# A nanobody against a fish tyrosine phosphatase

An arginine in the signature loop of protein tyrosine phosphatases cradles the substrate's phosphate. Our target is one such protein from Clupeocephala, possibly a single domain of it, and our binder is a nanobody. Every structure and binding effect here is a computed estimate that only experiment could confirm.

Target: PVRSPEPTARLGQITDYLYIGNAKAAKDSSVIARLNISCVINATLDNSKPCLPSVDYVWVPVADSPETQLQEHFDTVADKIDKVRAQCGRVLVHCCAGVSRSATLCLAFLMKHCRMSLVEAHGLVKSRRPIIRPNAGFWKQLVEYEVKLRGTRSVMMVSSPIGLIPDLYEKDTRGLIPF

Starting nanobody: DVQLVESGGGLVQAGGSLRLSCAASGFTFSTYNMYWGRQAPGKGREWVSGIRANGDKTAYASSVKGRFTISRDNAKNTLYLQMNNLKPEDTALYYCVKGLDPESDNYYFEEDLGYWGQGTQVTVSS

In silico complex, binder last:
Amino acid sequence: PVRSPEPTARLGQITDYLYIGNAKAAKDSSVIARLNISCVINATLDNSKPCLPSVDYVWVPVADSPETQLQEHFDTVADKIDKVRAQCGRVLVHCCAGVSRSATLCLAFLMKHCRMSLVEAHGLVKSRRPIIRPNAGFWKQLVEYEVKLRGTRSVMMVSSPIGLIPDLYEKDTRGLIPF
Amino acid sequence: DVQLVESGGGLVQAGGSLRLSCAASGFTFSTYNMYWGRQAPGKGREWVSGIRANGDKTAYASSVKGRFTISRDNAKNTLYLQMNNLKPEDTALYYCVKGLDPESDNYYFEEDLGYWGQGTQVTVSS
């Protein structure tokens, strides 16, 4: 009798070749096989994985913290996703819950290689996995990455009672919990 | 198999005190932020209080700040809520909530806070 609001979906499909998910999905060899995933990008501090020698496992050891410099990995991860796509493979990008770290890396890829604005990229990923919510530090990093790639900002960081948040969330501030 | 078992609820007169406990199992308790939530009759769930995994930071909803104290004992895998100066509007089903990510330092929308237990009833008579 679980009444938890914990996500019922373990993964979402962003494009024909790109999936986002939680650690449970990434550790499930039947899911990896069934979806023909050829590359798994693990954005957690835990490098455990199933034994699937035909799958390329990439470990990005990062915490879900505003102080984590995830932007240092944006180009490398985005380029890896695009390389796998060009080789007709499929990529699963995951973190623990599939909410913050993995979402951020997917947004960076969509901006760099799919030429999307940050607001457009967020809209796409959110439509496919409604629970995504990059932390505030990752939002700052994504905004600066958009400037680097496009010279513009489609998302602005604004003040709220819990600190800076993206303007996308401004009308929802009454429901925000500080940690 | 995450399990969160709340206890310590009951009937109490306004101005009184209760101490809620939550026994947690099925996960590494010490690595997750934990929360208390509640649901008053006819209303939606709301966040009450939170405490970081290592216990170094706490936060409270404005309606309970100064009256409620959250704490945790990581050696016993137990979360606590000390509720003082209880008011009739505190009447609700109180839930223990496990955060979504280990050692996450991310904000949450109230509806996506985490895994909720089954709850313990607190009734405050006037």

Numbering runs sequentially along each chain, without an antibody scheme. Substitutions are always in the nanobody, and each mutant is compared with the baseline, the best design so far. The starting design has no reliable modelled pose.

## CDR3 and its neighbouring loops

What happens with p.Tyr35Phe in CDR1 and p.Asp101Pro, p.Phe109His and p.Tyr115Gln in CDR3? Predicted binding is weaker. A charge and two large rings are replaced, but with no trustworthy pose, contacts cannot explain the result.

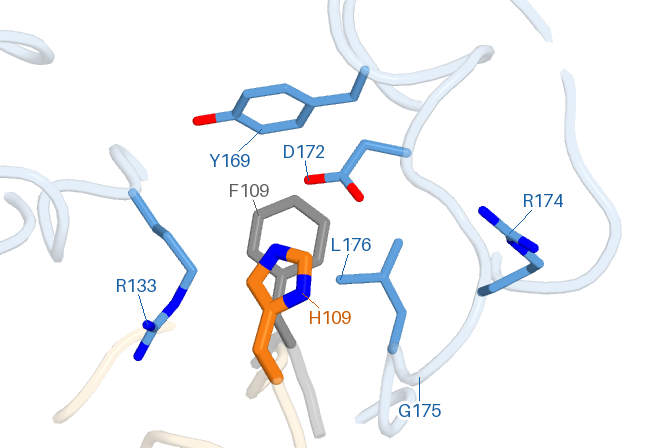
The p.Phe109His site near target Arg133, Tyr169 and Leu176, with the old side chain gray, the new orange and target residues blue. The close-ups each come from a single predicted structure, whose polar contacts are dashed; a bond that most other predictions lack is treated as absent in the text.

How does CDR3 take p.Tyr108Pro with p.Gly114Lys? The mutant is predicted to bind more weakly. Adding proline and removing glycine both restrict the backbone, a possible cost, though the pose remains uncertain.

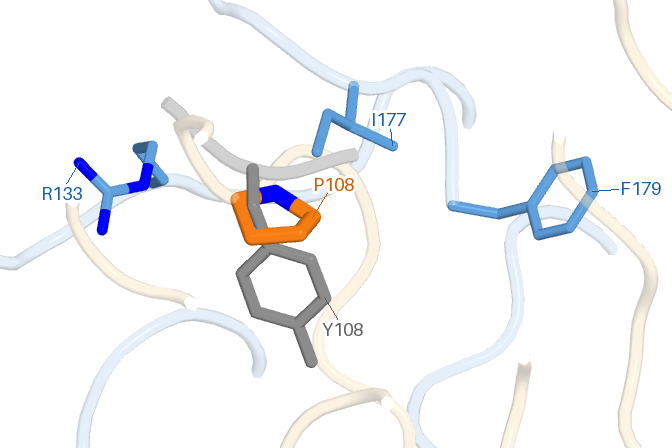
The p.Tyr108Pro site with target Arg133, Ile177 and Phe179.

What about p.Gly50Ser and p.Thr58Val in CDR2, alongside p.Tyr108Phe? Predicted binding is about the same. These modest changes leave the pose unresolved and are not kept.

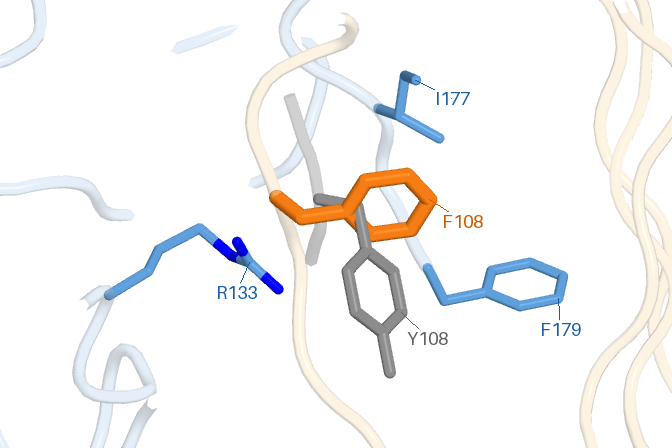
Target Arg133, Ile177 and Phe179 around p.Tyr108Phe.

Where do p.Gly50Leu, p.Arg52Lys, p.Asp101Lys and p.Tyr115Lys take us? To weaker predicted binding. The set adds positive charge to CDR3 and bulk to CDR2, but no dependable pose tells us which matters.

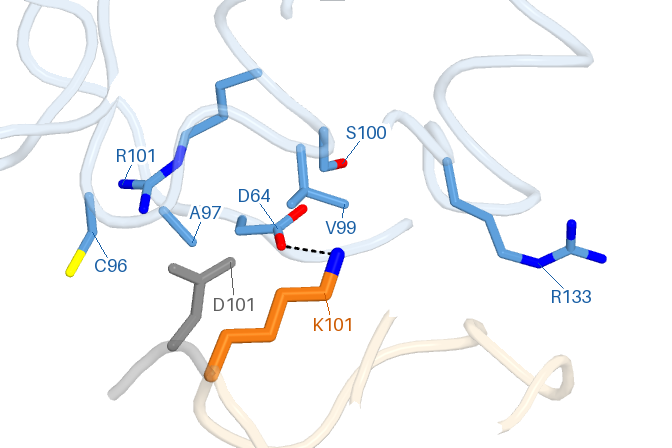
The p.Asp101Lys site with target Asp64, Cys96, Arg101 and Arg133.

## The middle of CDR3

What if p.Asp105Gly and p.Asn106Gly remove two adjacent side chains? The nanobody is predicted to bind more weakly. Paired glycines may loosen the loop, although we have no firm pose to check.

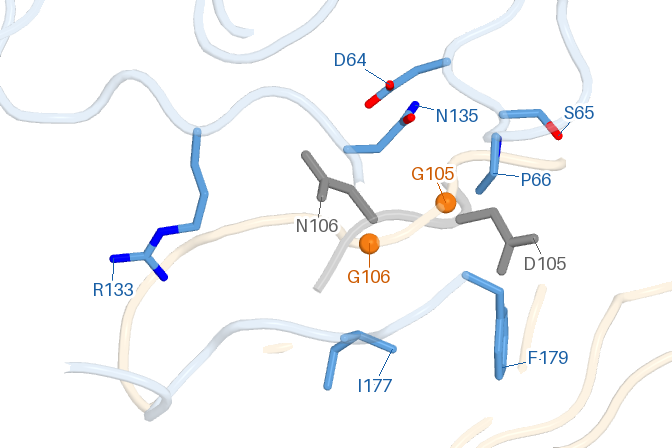
Substitutions p.Asp105Gly and p.Asn106Gly with target Pro66, Arg133 and Asn135.

And p.Glu103Asp, p.Asp105Glu and p.Asn106Thr? Predicted binding is essentially unchanged. Charge and polarity are preserved, and the placement stays uncertain.

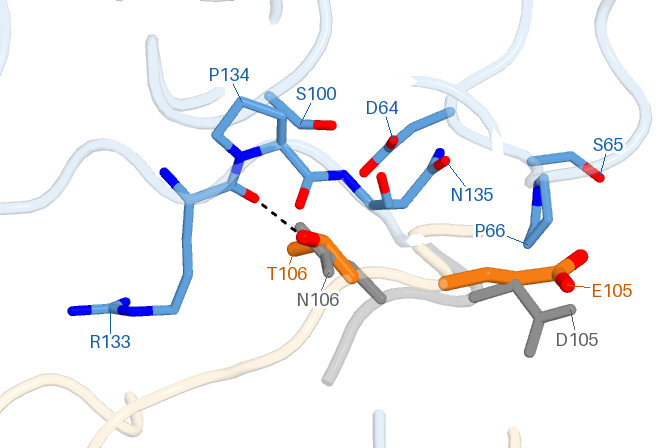
Substitutions p.Asp105Glu and p.Asn106Thr with target Asp64, Pro66 and Asn135.

How do p.Asp105Leu and p.Asn106Arg compare? They weaken predicted binding, again without a credible pose. This stretch may prefer acidic and small polar residues. The starting design remains the baseline.

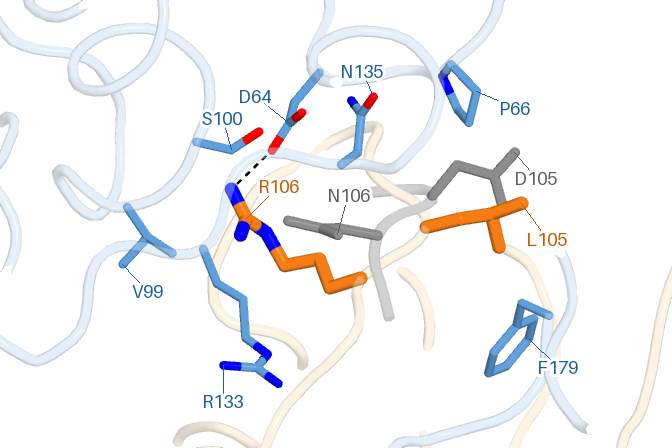
Substitutions p.Asp105Leu and p.Asn106Arg with target Asp64, Pro66 and Arg133.

## CDR1 and the flanks of CDR3

What comes of combining p.Tyr35Phe with p.Gly99Asp, p.Asn106Thr and p.Glu110Phe in CDR3? The mutant is predicted to bind far more tightly and becomes the baseline.

Now we can read contacts. Binder Phe35 rests against the target's terminal Phe179, and binder Asp99 supplies a carboxylate, which glycine lacks, for a salt bridge with target Arg133. Binder Thr106 hydrogen-bonds to that arginine's backbone and lies against it and target Asn135. Binder Phe110 makes a main-chain hydrogen bond with target Gly175.

The substitutions at 35 and 106 have both appeared in sets that brought no gain, so we might suspect 99 or 110, but neither is tested alone.

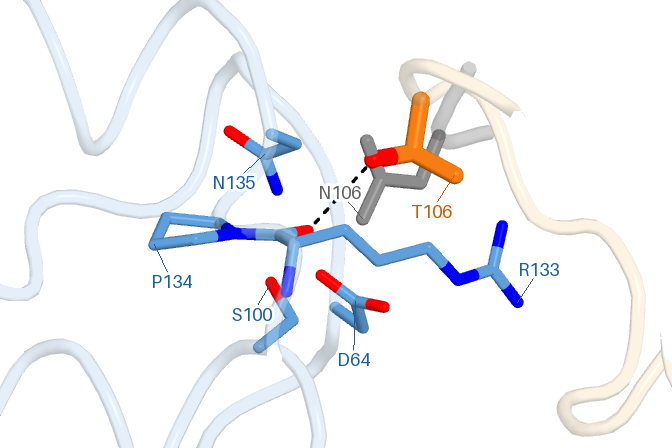
The p.Asn106Thr site with target Arg133, Pro134 and Asn135.

What do p.Thr31Ser and p.Asn33His do in CDR1? Predicted binding is stronger, and both are carried forward. Binder position 31 has no lasting target contact either way. Binder His33 touches target Phe179 as asparagine did, and its ring may suit that aromatic partner better. Elsewhere, binder Phe109 gains packing against target Arg133 and Gly175, while binder Asp112 loses a salt bridge to target Arg3 and binder Leu113 leaves target Ile177. The gain may therefore be partly indirect.

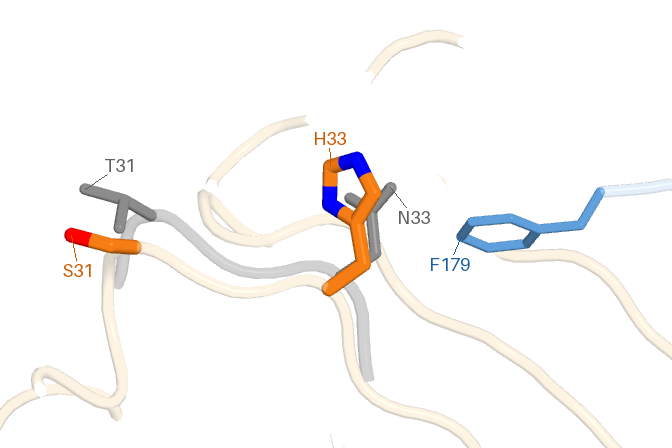
Substitutions p.Thr31Ser and p.Asn33His with target Phe179.

## The aromatic stretch and the end of CDR3

How do p.Phe109Trp and p.Tyr115Asn fare? This pair is predicted to bind more weakly. Binder Phe109 lies against target Arg133, Tyr169, Asp172, Arg174, Gly175 and Leu176. Tryptophan keeps only Tyr169, Gly175 and Leu176, suggesting that the larger ring fits less well. Binder Asn115 merely grazes target Pro5, where tyrosine had no persistent contact. Binder Asp101 also loses its hydrogen bond to the backbone of target Ala97.

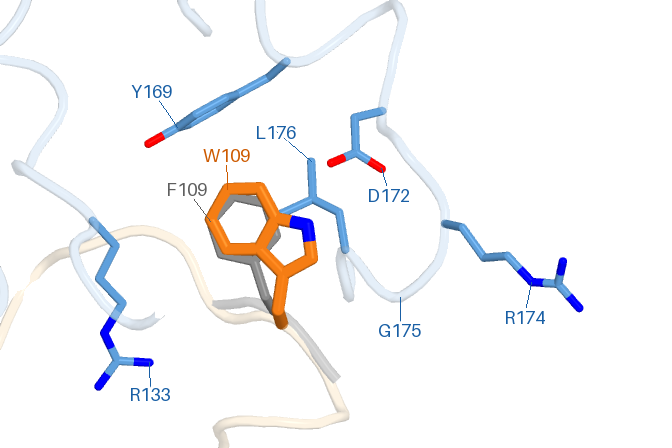
The p.Phe109Trp site with target Arg133, Tyr169, Arg174 and Leu176.

What follows from p.Thr106Asn, p.Tyr107Phe and p.Phe109Ile? Predicted binding is far weaker. Binder Asn106 keeps the hydrogen bond to target Arg133 but loses the packing against it. Binder Tyr107 spans a largely hydrophobic patch of the target, including Trp139, Ile165, Pro166 and Leu176, and hydrogen-bonds to the backbone of target Leu164. Phenylalanine loses all these, retaining target Asn135, Ala136 and Tyr169. Binder Ile109 reaches only target Tyr169 and Leu176. Lost packing probably drives the decline, though we cannot divide the blame.

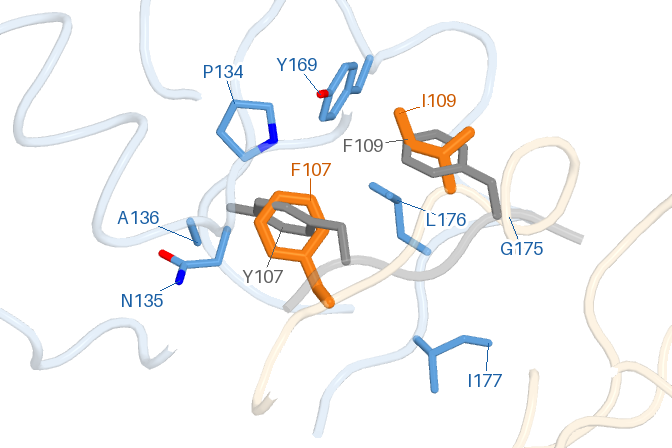
Substitutions p.Tyr107Phe and p.Phe109Ile with target Asn135, Ala136, Tyr169 and Leu176.

What about p.Glu111Asp with p.Gly114Leu? The mutant is predicted to bind more weakly. Binder Asp111 preserves glutamate's packing and main-chain hydrogen bond with target Arg174, and binder position 114 makes no sustained contact before or after. The local contacts offer no explanation. The loop may shift, since binder Asp101 loses its bond to target Ala97 and binder Phe109 leaves target Gly175.

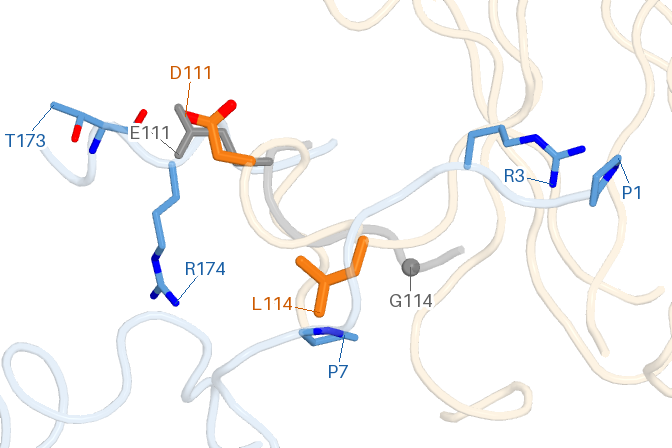
Substitutions p.Glu111Asp and p.Gly114Leu with target Arg3, Pro7 and Arg174.

## CDR2 and the CDR3 side chains

What is the effect of p.Lys57Arg in CDR2 with p.Asp99Ile and p.Tyr108Leu? Predicted binding is much weaker. Binder Arg57 gains a hydrogen bond to the backbone of target Phe179, but binder Ile99 cannot form the salt bridge with target Arg133. Binder Leu108 keeps tyrosine's contacts with target Ile177 and Phe179, yet no longer reaches Arg133. Stripping two partners from one arginine is a plausible cause.

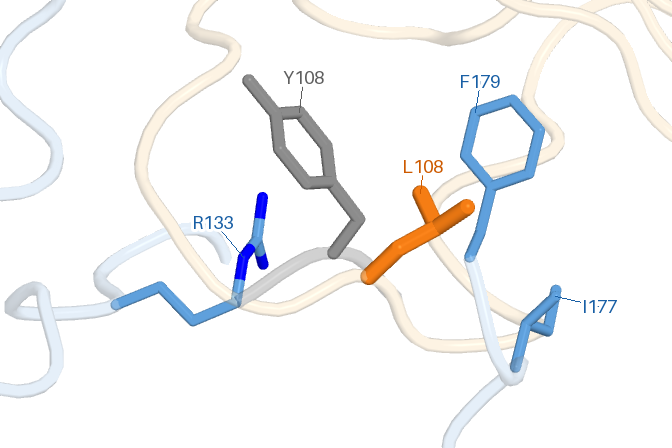
The p.Tyr108Leu site with target Arg133, Ile177 and Phe179.

And p.Ile51Leu in CDR2 with p.Asp105Glu and p.Phe110Leu? This mutant is predicted to bind more tightly, giving a new baseline. The immediate contacts hardly explain why. Binder position 51 still only brushes target Phe179, and position 110 keeps its main-chain bonds to target Arg174 and Gly175. Binder Glu105 touches target Pro66 as aspartate did, and even approaches the like-charged target Glu67.

The benefit may lie elsewhere. Binder Asp101 now meets target Cys96, binder Tyr107 adds a hydrogen bond from its backbone to target Arg133, and binder Tyr115 settles against target Pro7.

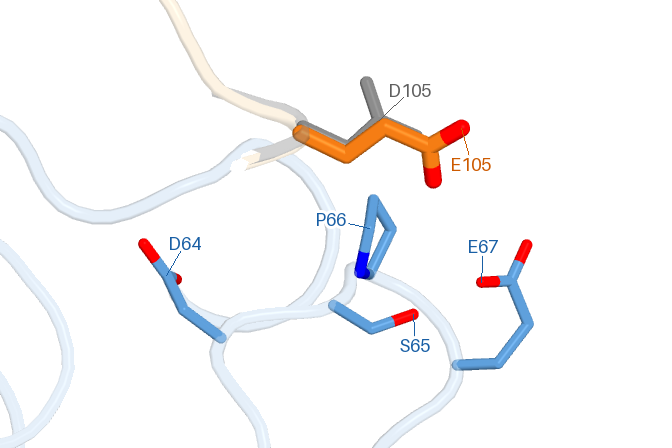
The p.Asp105Glu site with target Pro66 and Glu67.

What happens when p.Tyr107Phe and p.Tyr115Phe remove two hydroxyls? Predicted binding barely moves, and the baseline stays. Binder Phe107 loses the hydrogen bond to target Leu164 but keeps the broad packing. Binder Phe115 gives up tyrosine's contacts with target Pro5, Glu6 and Pro7. The ring at 107 thus seems more important than its hydroxyl, and the earlier large decline involving p.Tyr107Phe probably depended on its companion substitutions.

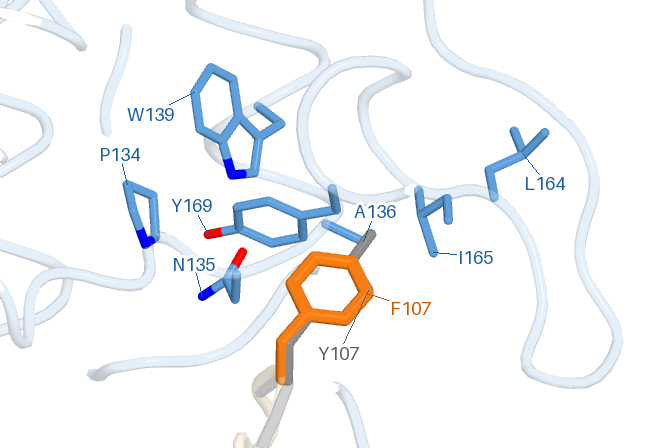
The p.Tyr107Phe site with target Trp139, Leu164, Ile165 and Tyr169.

## The whole interface

The best design has a confident modelled interface and is predicted to bind far more tightly than the start. It carries p.Thr31Ser, p.Asn33His, p.Tyr35Phe, p.Ile51Leu, p.Gly99Asp, p.Asp105Glu, p.Asn106Thr and p.Phe110Leu.

Final nanobody: DVQLVESGGGLVQAGGSLRLSCAASGFTFSSYHMFWGRQAPGKGREWVSGLRANGDKTAYASSVKGRFTISRDNAKNTLYLQMNNLKPEDTALYYCVKDLDPESETYYFLEDLGYWGQGTQVTVSS

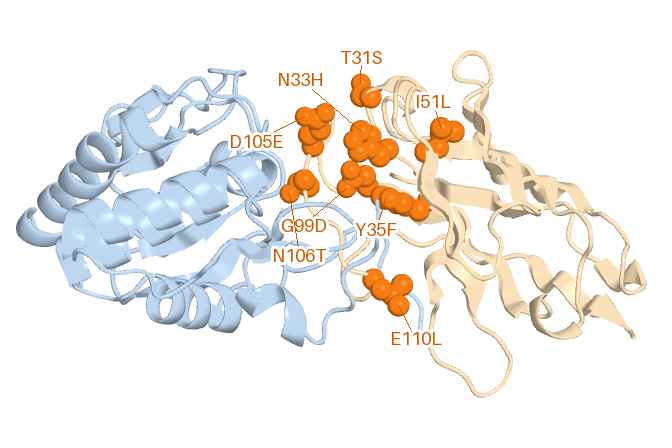
The final complex, with the target pale blue, the binder pale orange and side chains that differ from the start as orange spheres.

What does this target want? The predictions favor a CDR3 that surrounds target Arg133, with an acid at binder position 99, threonine at 106 and aromatic rings at 107 to 109. The ring at 107 covers the patch around target Trp139 and Tyr169, while phenylalanine appears the right size at 109. Binder Asp101 pairs with the target's signature Arg101, and binder His33 and Phe35 meet target Phe179. Binder positions 110 and 111 hydrogen-bond through their backbones, and leucine serves at 110.

The predictions disfavor sets that remove the acid at binder position 99 or 101, replace the rings at 108 or 109, put paired glycines or leucine and arginine at 105 and 106, or enlarge Gly114. Because the substitutions come in groups, each of these preferences remains an inference.